# Single substitutions in a nanobody against a firefly GST-domain protein

A surface that mixes charged and nonpolar side chains poses a double problem: a binder must cover the greasy patches while leaving no buried charge without a partner. The site studied here, on a GST N-terminal domain-containing protein from Photinus pyralis, was such a surface, built from helices, loops and a strand.

Target sequence: MVLKLYSLDTSPPVRAVYLTAEILGLQLERIHMSLMNEDQLRPEFVKLNPQHTVPTLDDDGKIIWDSHAIMIYLVTKYSKDRSLYPEDPFTRAVIHQKQHFDSGLAFPAFIRIVVSFRNR

Starting nanobody (VHH) sequence: QVQLVQSGGGLVQAGGSLRLSCAASVRSNNPLLWGWYRQAPGKQRELVADIFISGSTYYADSGKGRFTISRDNAKNTVYLQMNRLKPEDTAVYYCHALVLLDGLEEAWGQGTQVTVSS

The two are predicted to dock like this:
Amino acid sequence: MVLKLYSLDTSPPVRAVYLTAEILGLQLERIHMSLMNEDQLRPEFVKLNPQHTVPTLDDDGKIIWDSHAIMIYLVTKYSKDRSLYPEDPFTRAVIHQKQHFDSGLAFPAFIRIVVSFRNR
Amino acid sequence: QVQLVQSGGGLVQAGGSLRLSCAASVRSNNPLLWGWYRQAPGKQRELVADIFISGSTYYADSGKGRFTISRDNAKNTVYLQMNRLKPEDTAVYYCHALVLLDGLEEAWGQGTQVTVSS
Repeated sequence: MVLKLYSLDTSPPVRAVYLTAEILGLQLERIHMSLMNEDQLRPEFVKLNPQHTVPTLDDDGKIIWDSHAIMIYLVTKYSKDRSLYPEDPFTRAVIHQKQHFDSGLAFPAFIRIVVSFRNR
Repeated sequence: QVQLVQSGGGLVQAGGSLRLSCAASVRSNNPLLWGWYRQAPGKQRELVADIFISGSTYYADSGKGRFTISRDNAKNTVYLQMNRLKPEDTAVYYCHALVLLDGLEEAWGQGTQVTVSS
């Protein structure tokens, strides 16, 4: 099983997805897109993502774009730690609120829970 | 605010080695992600290597097998060891950090010139 991410390494939203995948122990195949070469406008990519944006995730044919949606998808599908995206409606609303406020780069509660590993 | 200060770089003959360093101003958190990027004249800035707080690494193809990224959390510092340098490695090299404060915030180093002569 291969997770493919249409990506640009200098893009902050793309780097947020990289970090999410790392926290989840997932390997991403980075499919580099050159904006200078207008790779995002090629017909084959526009068919996958009509918004022609990065990041775009391809999980075995399931195509998801917008970094916020990608991060929620990955946590919901692949996390064994349910505290990363709890089912409690208020907690989820706060996570979404933070995504909209913080230019969309992080799950604040998600990140704080798992950063405890940084010092081990 | 996190400030990144780079050191190292300079002129080296092809086949030579250089070690770049980048230190963060320390007040709170080690970066969740360090990266080294480079930009050659007339080209876009490109990733060279990433290292996560876990120690996991990612290498772009251009330096794979020749470059090694490492981090020293006690010194809040990231390194890039560049071996078997080629003229095409000539560029300004930048360190990059993602730090968790209230959200994910990024910082960039000032850049250092690496010049590889034939």

All structures and binding effects described here were computed, and none was measured. Residues were numbered sequentially along each chain, without an antibody numbering scheme. Each mutant was made from and compared with the template, the best design at that point, which was initially the starting nanobody.

## 1. F52S

F52, in the binder's CDR2, packed against Y18 and E22 on a target helix. F52S was predicted to weaken binding greatly. The mutant could not be placed reliably on the target, probably because serine was too small and polar to cover the surface beneath the ring.

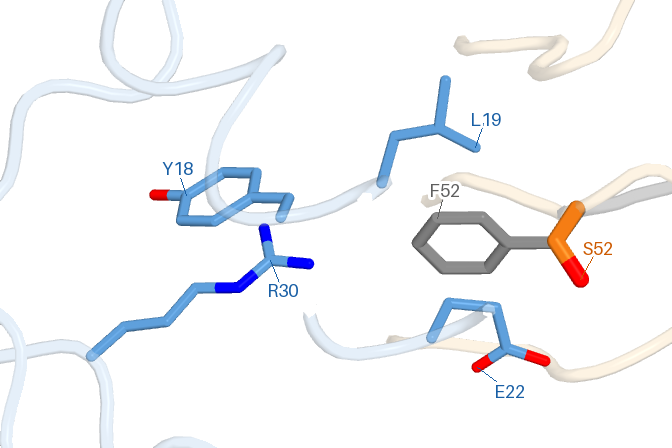
F52S overlaid on the template's pose near target Y18, L19, E22 and R30, with the old side chain gray, the new one orange and target residues blue. Each close-up shows one of several predicted models, with close polar atoms joined by dashes; the text follows the consensus of the predictions, so the two can differ.

## 2. Y58D

Binder Y58, also in CDR2, rested on R30 of a target strand. Here the change to aspartate lowered predicted binding sharply, and no dependable pose emerged. Although an acid can pair with arginine, the short aspartate presumably could not replace the broad packing surface of tyrosine.

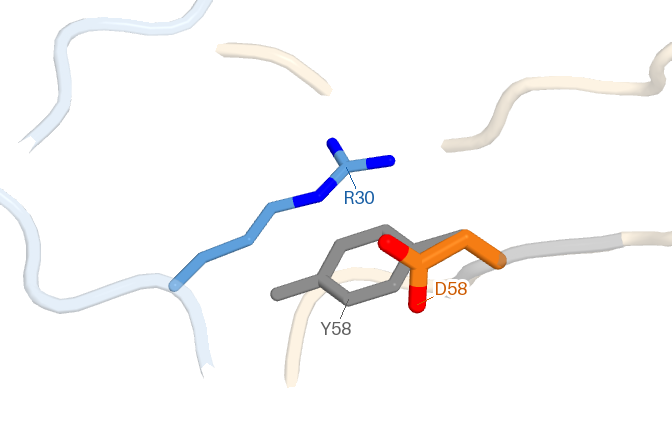
Y58D overlaid on the template's pose beside target R30.

## 3. D50K

D50 in the binder's CDR2 formed a salt bridge with target R30. Once D50K was made, the modelled interaction was severely undermined. The binding geometry became uncertain, plausibly because the mutation removed the arginine's partner and put a like charge in its place.

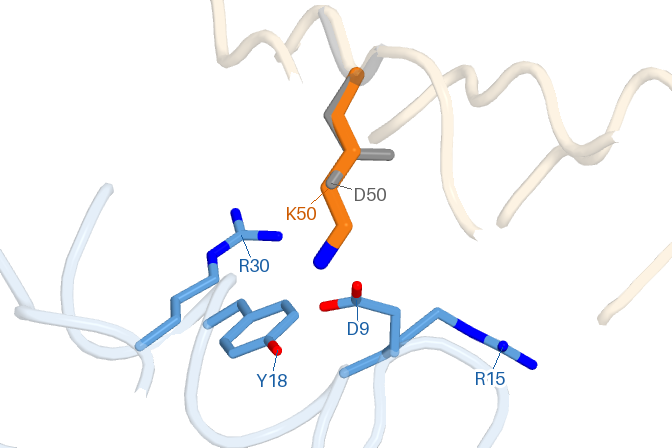
D50K overlaid on the template's pose among target D9, R15, Y18 and R30.

## 4. S56K

Binder S56, in CDR2, was hydrogen-bonded to target E22. Against the template, S56K was predicted to underperform, and its pose was unresolved. Lysine complements glutamate in charge, but a long, flexible chain may have been a poor substitute for a hydroxyl held at close range.

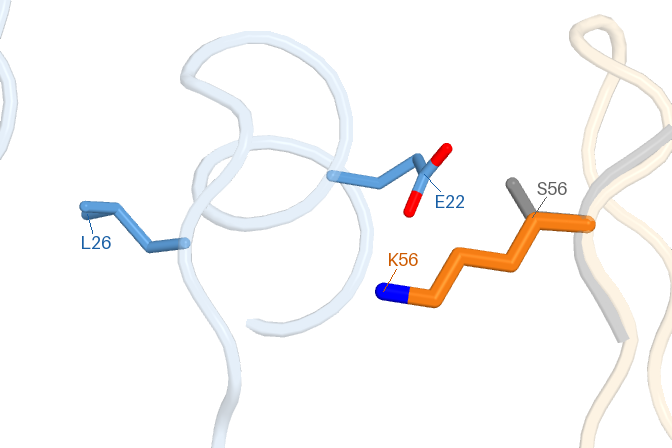
S56K with target E22 and L26.

## 5. E106Q

E106 in the binder's CDR3 made a salt bridge with R15, on a target helix. E106Q was predicted to leave binding about as it was. The glutamine only grazed target P12, while R15 gained packing from binder L33, a hydrogen bond from Y37 and a salt bridge from D50. These contacts may have offset the lost ion pair. The mutation was not carried forward.

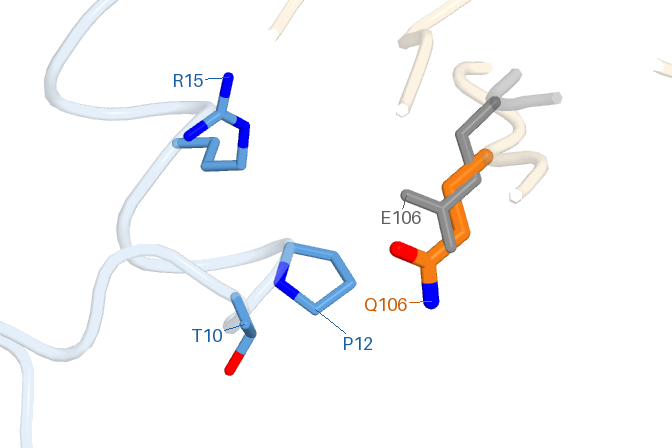
E106Q with target T10, P12 and R15.

## 6. I53T

Binder I53, in CDR2, had no persistent contact with the target. Here threonine reduced predicted binding by a large margin, leaving no trustworthy model of the complex. The template's contacts did not explain this, although isoleucine may have supported the loop between F52 and S54.

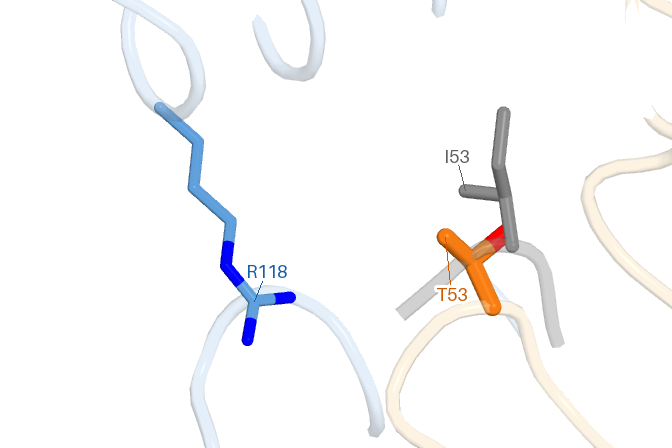
I53T near target R118.

## 7. D50Y

This mutant placed tyrosine at binder D50, the CDR2 partner of target R30. With D50Y in place, the predicted interaction was badly weakened, and the nanobody found no well-defined position. An aromatic ring can stack on arginine, but it apparently could not stand in for the carboxylate.

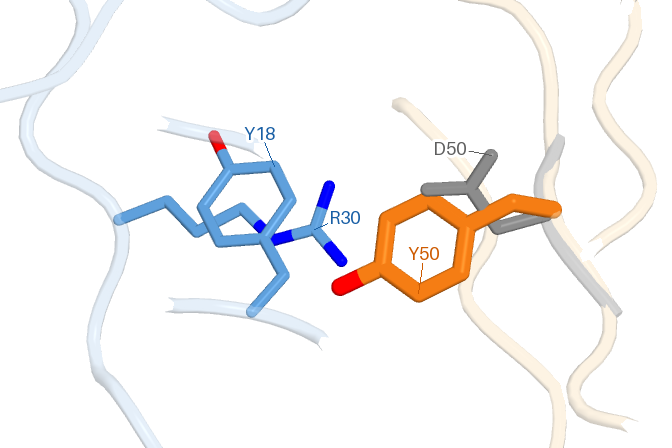
D50Y overlaid on the template's pose near target Y18 and R30.

## 8. D50T

Threonine, neutral but similar to aspartate in size, replaced the same binder residue opposite target R30. The mutant fell far below the template in predicted binding and lacked a convincing pose. Since a compact polar residue fared as poorly as lysine and tyrosine, the missing negative charge was the likeliest common cause.

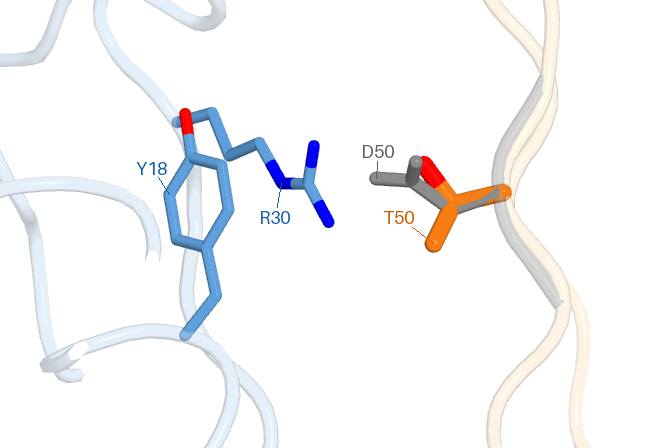
D50T overlaid on the template's pose near target Y18 and R30.

## 9. D102Y

D102 in the binder's CDR3 only brushed target P108. D102Y was predicted to weaken binding, and the mutant's placement was doubtful. So faint a contact offered little explanation, but the aspartate may have helped to shape the loop or suited nearby positive charge on the target.

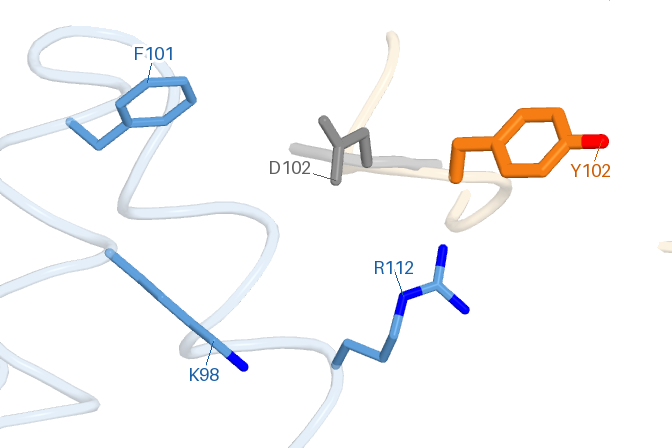
Binder D102Y with target K98, F101 and R112.

## 10. F52D

Aspartate replaced binder F52, the CDR2 ring lying on target Y18 and E22. Here computed binding dropped steeply, and no credible arrangement was found. As with serine, loss of the large nonpolar surface was the probable cause, perhaps compounded by repulsion from E22.

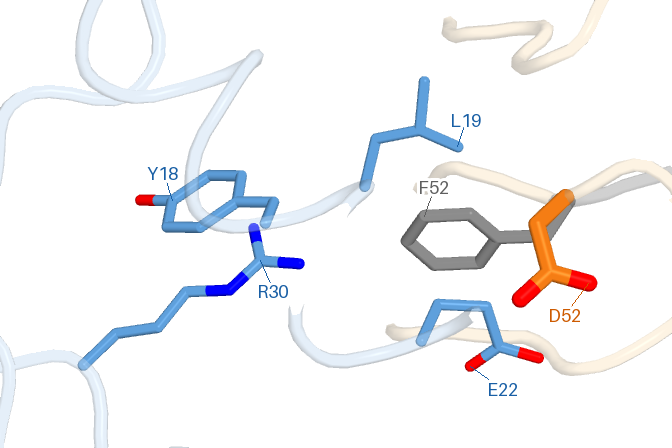
F52D overlaid on the template's pose near target Y18, L19, E22 and R30.

## 11. L32V

L32, in the binder's CDR1, packed on target L19. Once L32V was made, the predicted interaction was strengthened. Valine kept the contact with L19 and added one with target V114. The shorter, β-branched side chain may have fitted more snugly between these nonpolar helical residues. This mutant became the template.

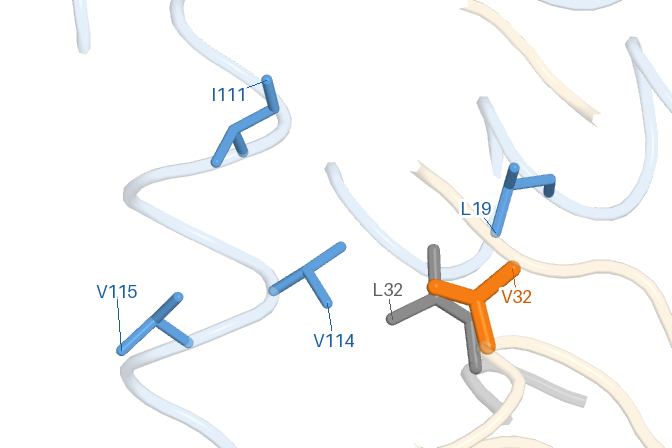
L32V with target L19, I111, V114 and V115.

## 12. E106D

This mutation shortened binder E106, the CDR3 salt-bridge partner of target R15, while keeping its charge. Relative to the new template, E106D was predicted to perform far worse, and it gave no settled pose. Glutamine had been tolerated in the earlier template, so side-chain length seemed to matter more here than charge.

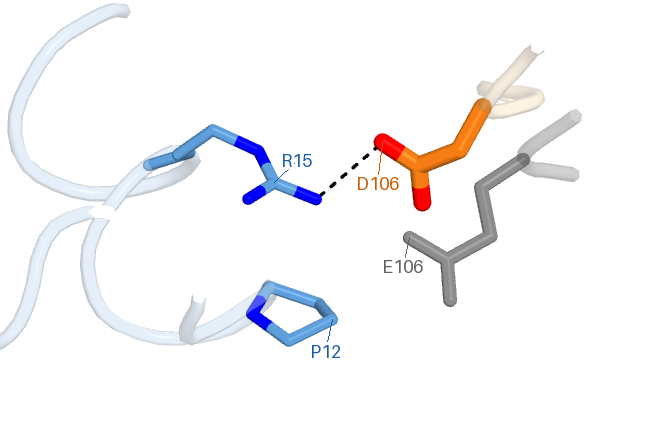
E106D with target P12 and R15.

## 13. L98W

L98 in the binder's CDR3 made only marginal contact with target R15. L98W was predicted to weaken binding severely. The complex could not be modelled with confidence. The bulky indole may have crowded the arginine, which binder H96 and E106 already engaged, without offering it a countercharge.

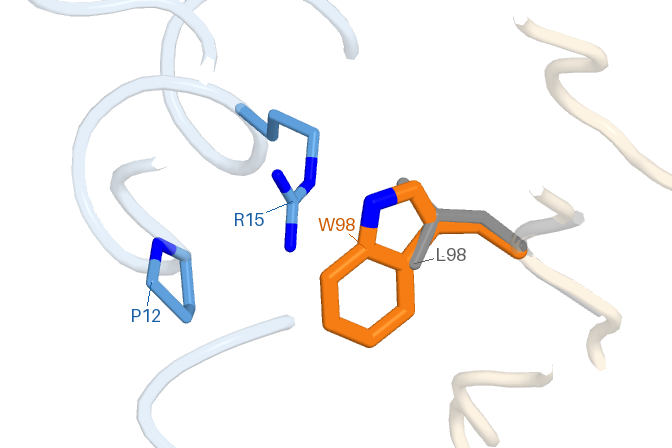
L98W overlaid on the template's pose near target P12 and R15.

## 14. Y58I

In the current template, binder Y58 in CDR2 packed on target R30 and H32 and hydrogen-bonded to H32. Here isoleucine kept predicted binding roughly steady. The nanobody adopted a different pose, however, with I58 against target D9, R15 and Y18. Unlike aspartate, isoleucine still offered a nonpolar packing surface, but the result did not show that it could fill tyrosine's original role. Y58 was retained.

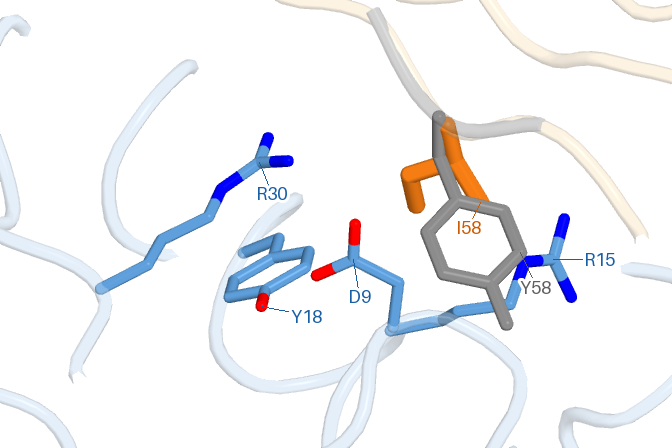
Y58I with target D9, R15, Y18 and R30, the old binder overlaid on the new pose.

## 15. L100R

Binder L100, in CDR3, sat against target L105, F110, I111 and V114. After the change to arginine, the computed interaction was heavily undermined, with no reliable docking geometry. This wholly nonpolar patch would be expected to exact a high price for burying a charge.

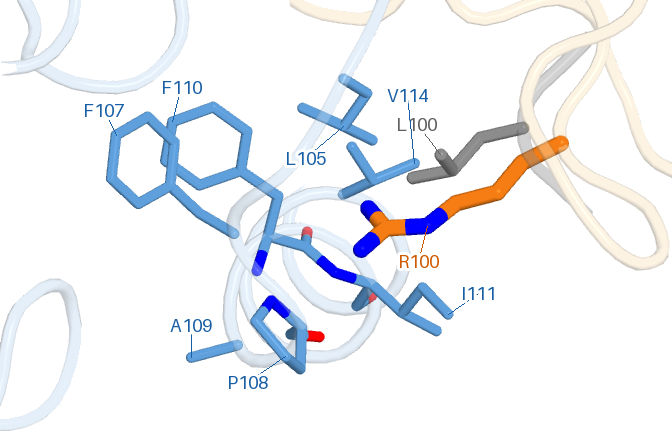
L100R overlaid on the template's pose among target L105, F107, P108, A109, F110, I111 and V114.

## 16. L104V

L104 in the binder's CDR3 packed on target L19 and G104. In predicted binding, L104V trailed the template by a wide margin, and its pose was indeterminate. Valine may have been too short to reach the target, or its β-branch may have disturbed the loop. The exchange favored at binder position 32 thus did not transfer here.

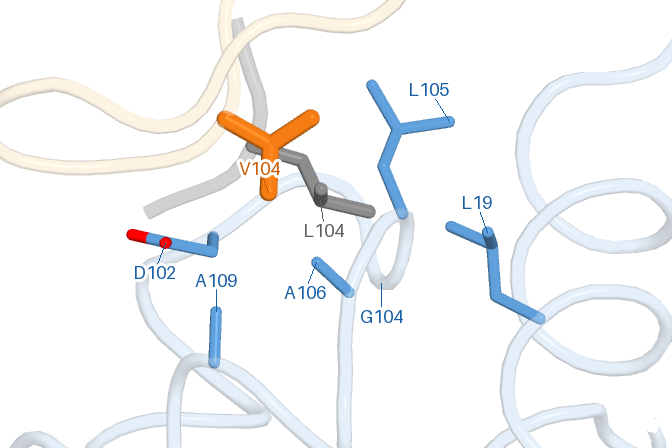
Binder L104V with target L19, D102, G104, L105, A106 and A109.

## 17. D50P

Proline replaced binder D50 in CDR2, where the template retained its salt bridge to target R30. D50P was predicted to weaken binding drastically, and no clear binding mode resulted. Like the other replacements here, proline lacked the carboxylate, and it may also have distorted the backbone.

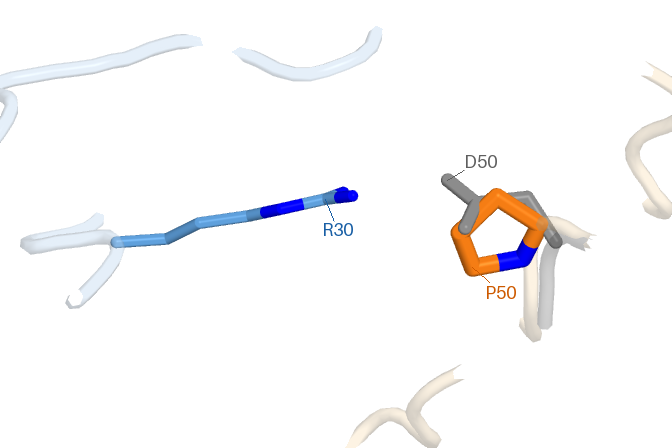
D50P overlaid on the template's pose beside target R30.

## 18. L98D

Aspartate replaced binder L98, the CDR3 residue at the fringe of target R15. Here the mutation raised predicted binding substantially. D98 packed on R15 and formed a salt bridge with it. Binder L33 also gained packing on R15 and F52 on target L19, whereas L104 lost its contact with L19. A compact acid probably supplied the countercharge that leucine and tryptophan could not. The mutation was kept.

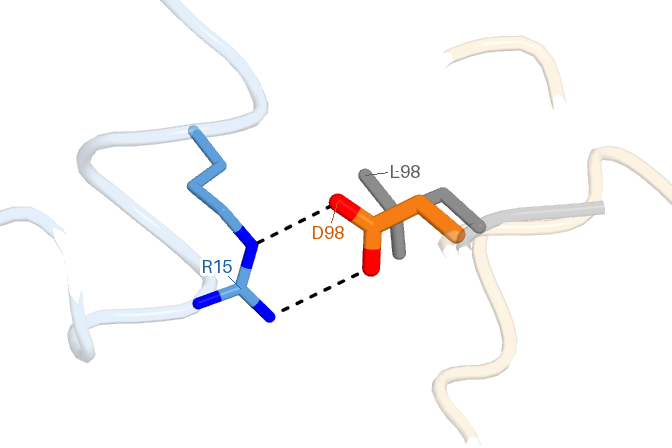
L98D with target R15.

## The best design and the target's preferences

The best design was L32V/L98D, predicted to bind far better than the starting nanobody through a confidently modelled interface.

Final sequence: QVQLVQSGGGLVQAGGSLRLSCAASVRSNNPVLWGWYRQAPGKQRELVADIFISGSTYYADSGKGRFTISRDNAKNTVYLQMNRLKPEDTAVYYCHADVLLDGLEEAWGQGTQVTVSS

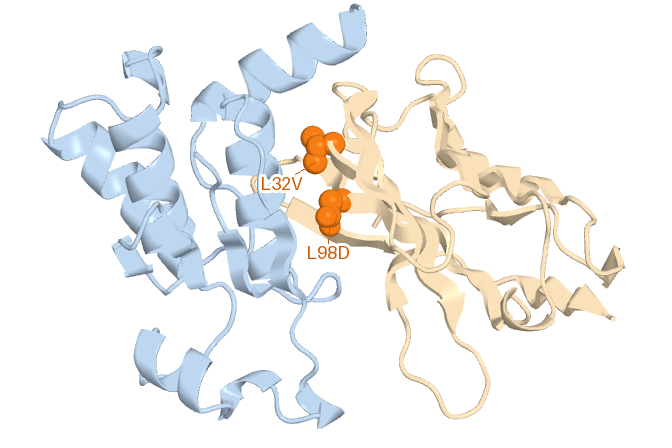
The final complex, with the target pale blue, the binder pale orange and the side chains that differ from the start shown as orange spheres.

The predictions favored short acids opposite the target's arginines: binder D98 at R15, supported by H96 and E106, and binder D50 at R30. Every replacement of D50 was strongly disfavored, even though it lay near the like charge of target D9 in the final model. Position 106 appeared to need the reach of glutamate or glutamine. Binder D102, which finally paired with target K98, was favored over tyrosine.

The nonpolar surface favored hydrophobic side chains of particular sizes: binder V32 against target L19 and V114, L100 against L105, F110, I111 and V114, and L104 against A16 and L105. In CDR2, the predictions favored F52 over target Y18, L19 and E22, and I53, which in the final model packed on target F117 and R118. Binder Y58 covered target R30 and H32, and isoleucine matched it only in another pose. The hydroxyls of binder S54 and S56 bonded to target E22, while framework residues Y37, Q44 and L47, left untested, contacted target D9, T10 and M36.

The predictions argued against small polar residues at binder positions 52, 53 and 58, lysine at 56, tryptophan at 98, arginine at 100, and shortening at 104 or 106. The largest predicted gain came from turning a marginal hydrophobic contact beside a target arginine into a salt bridge.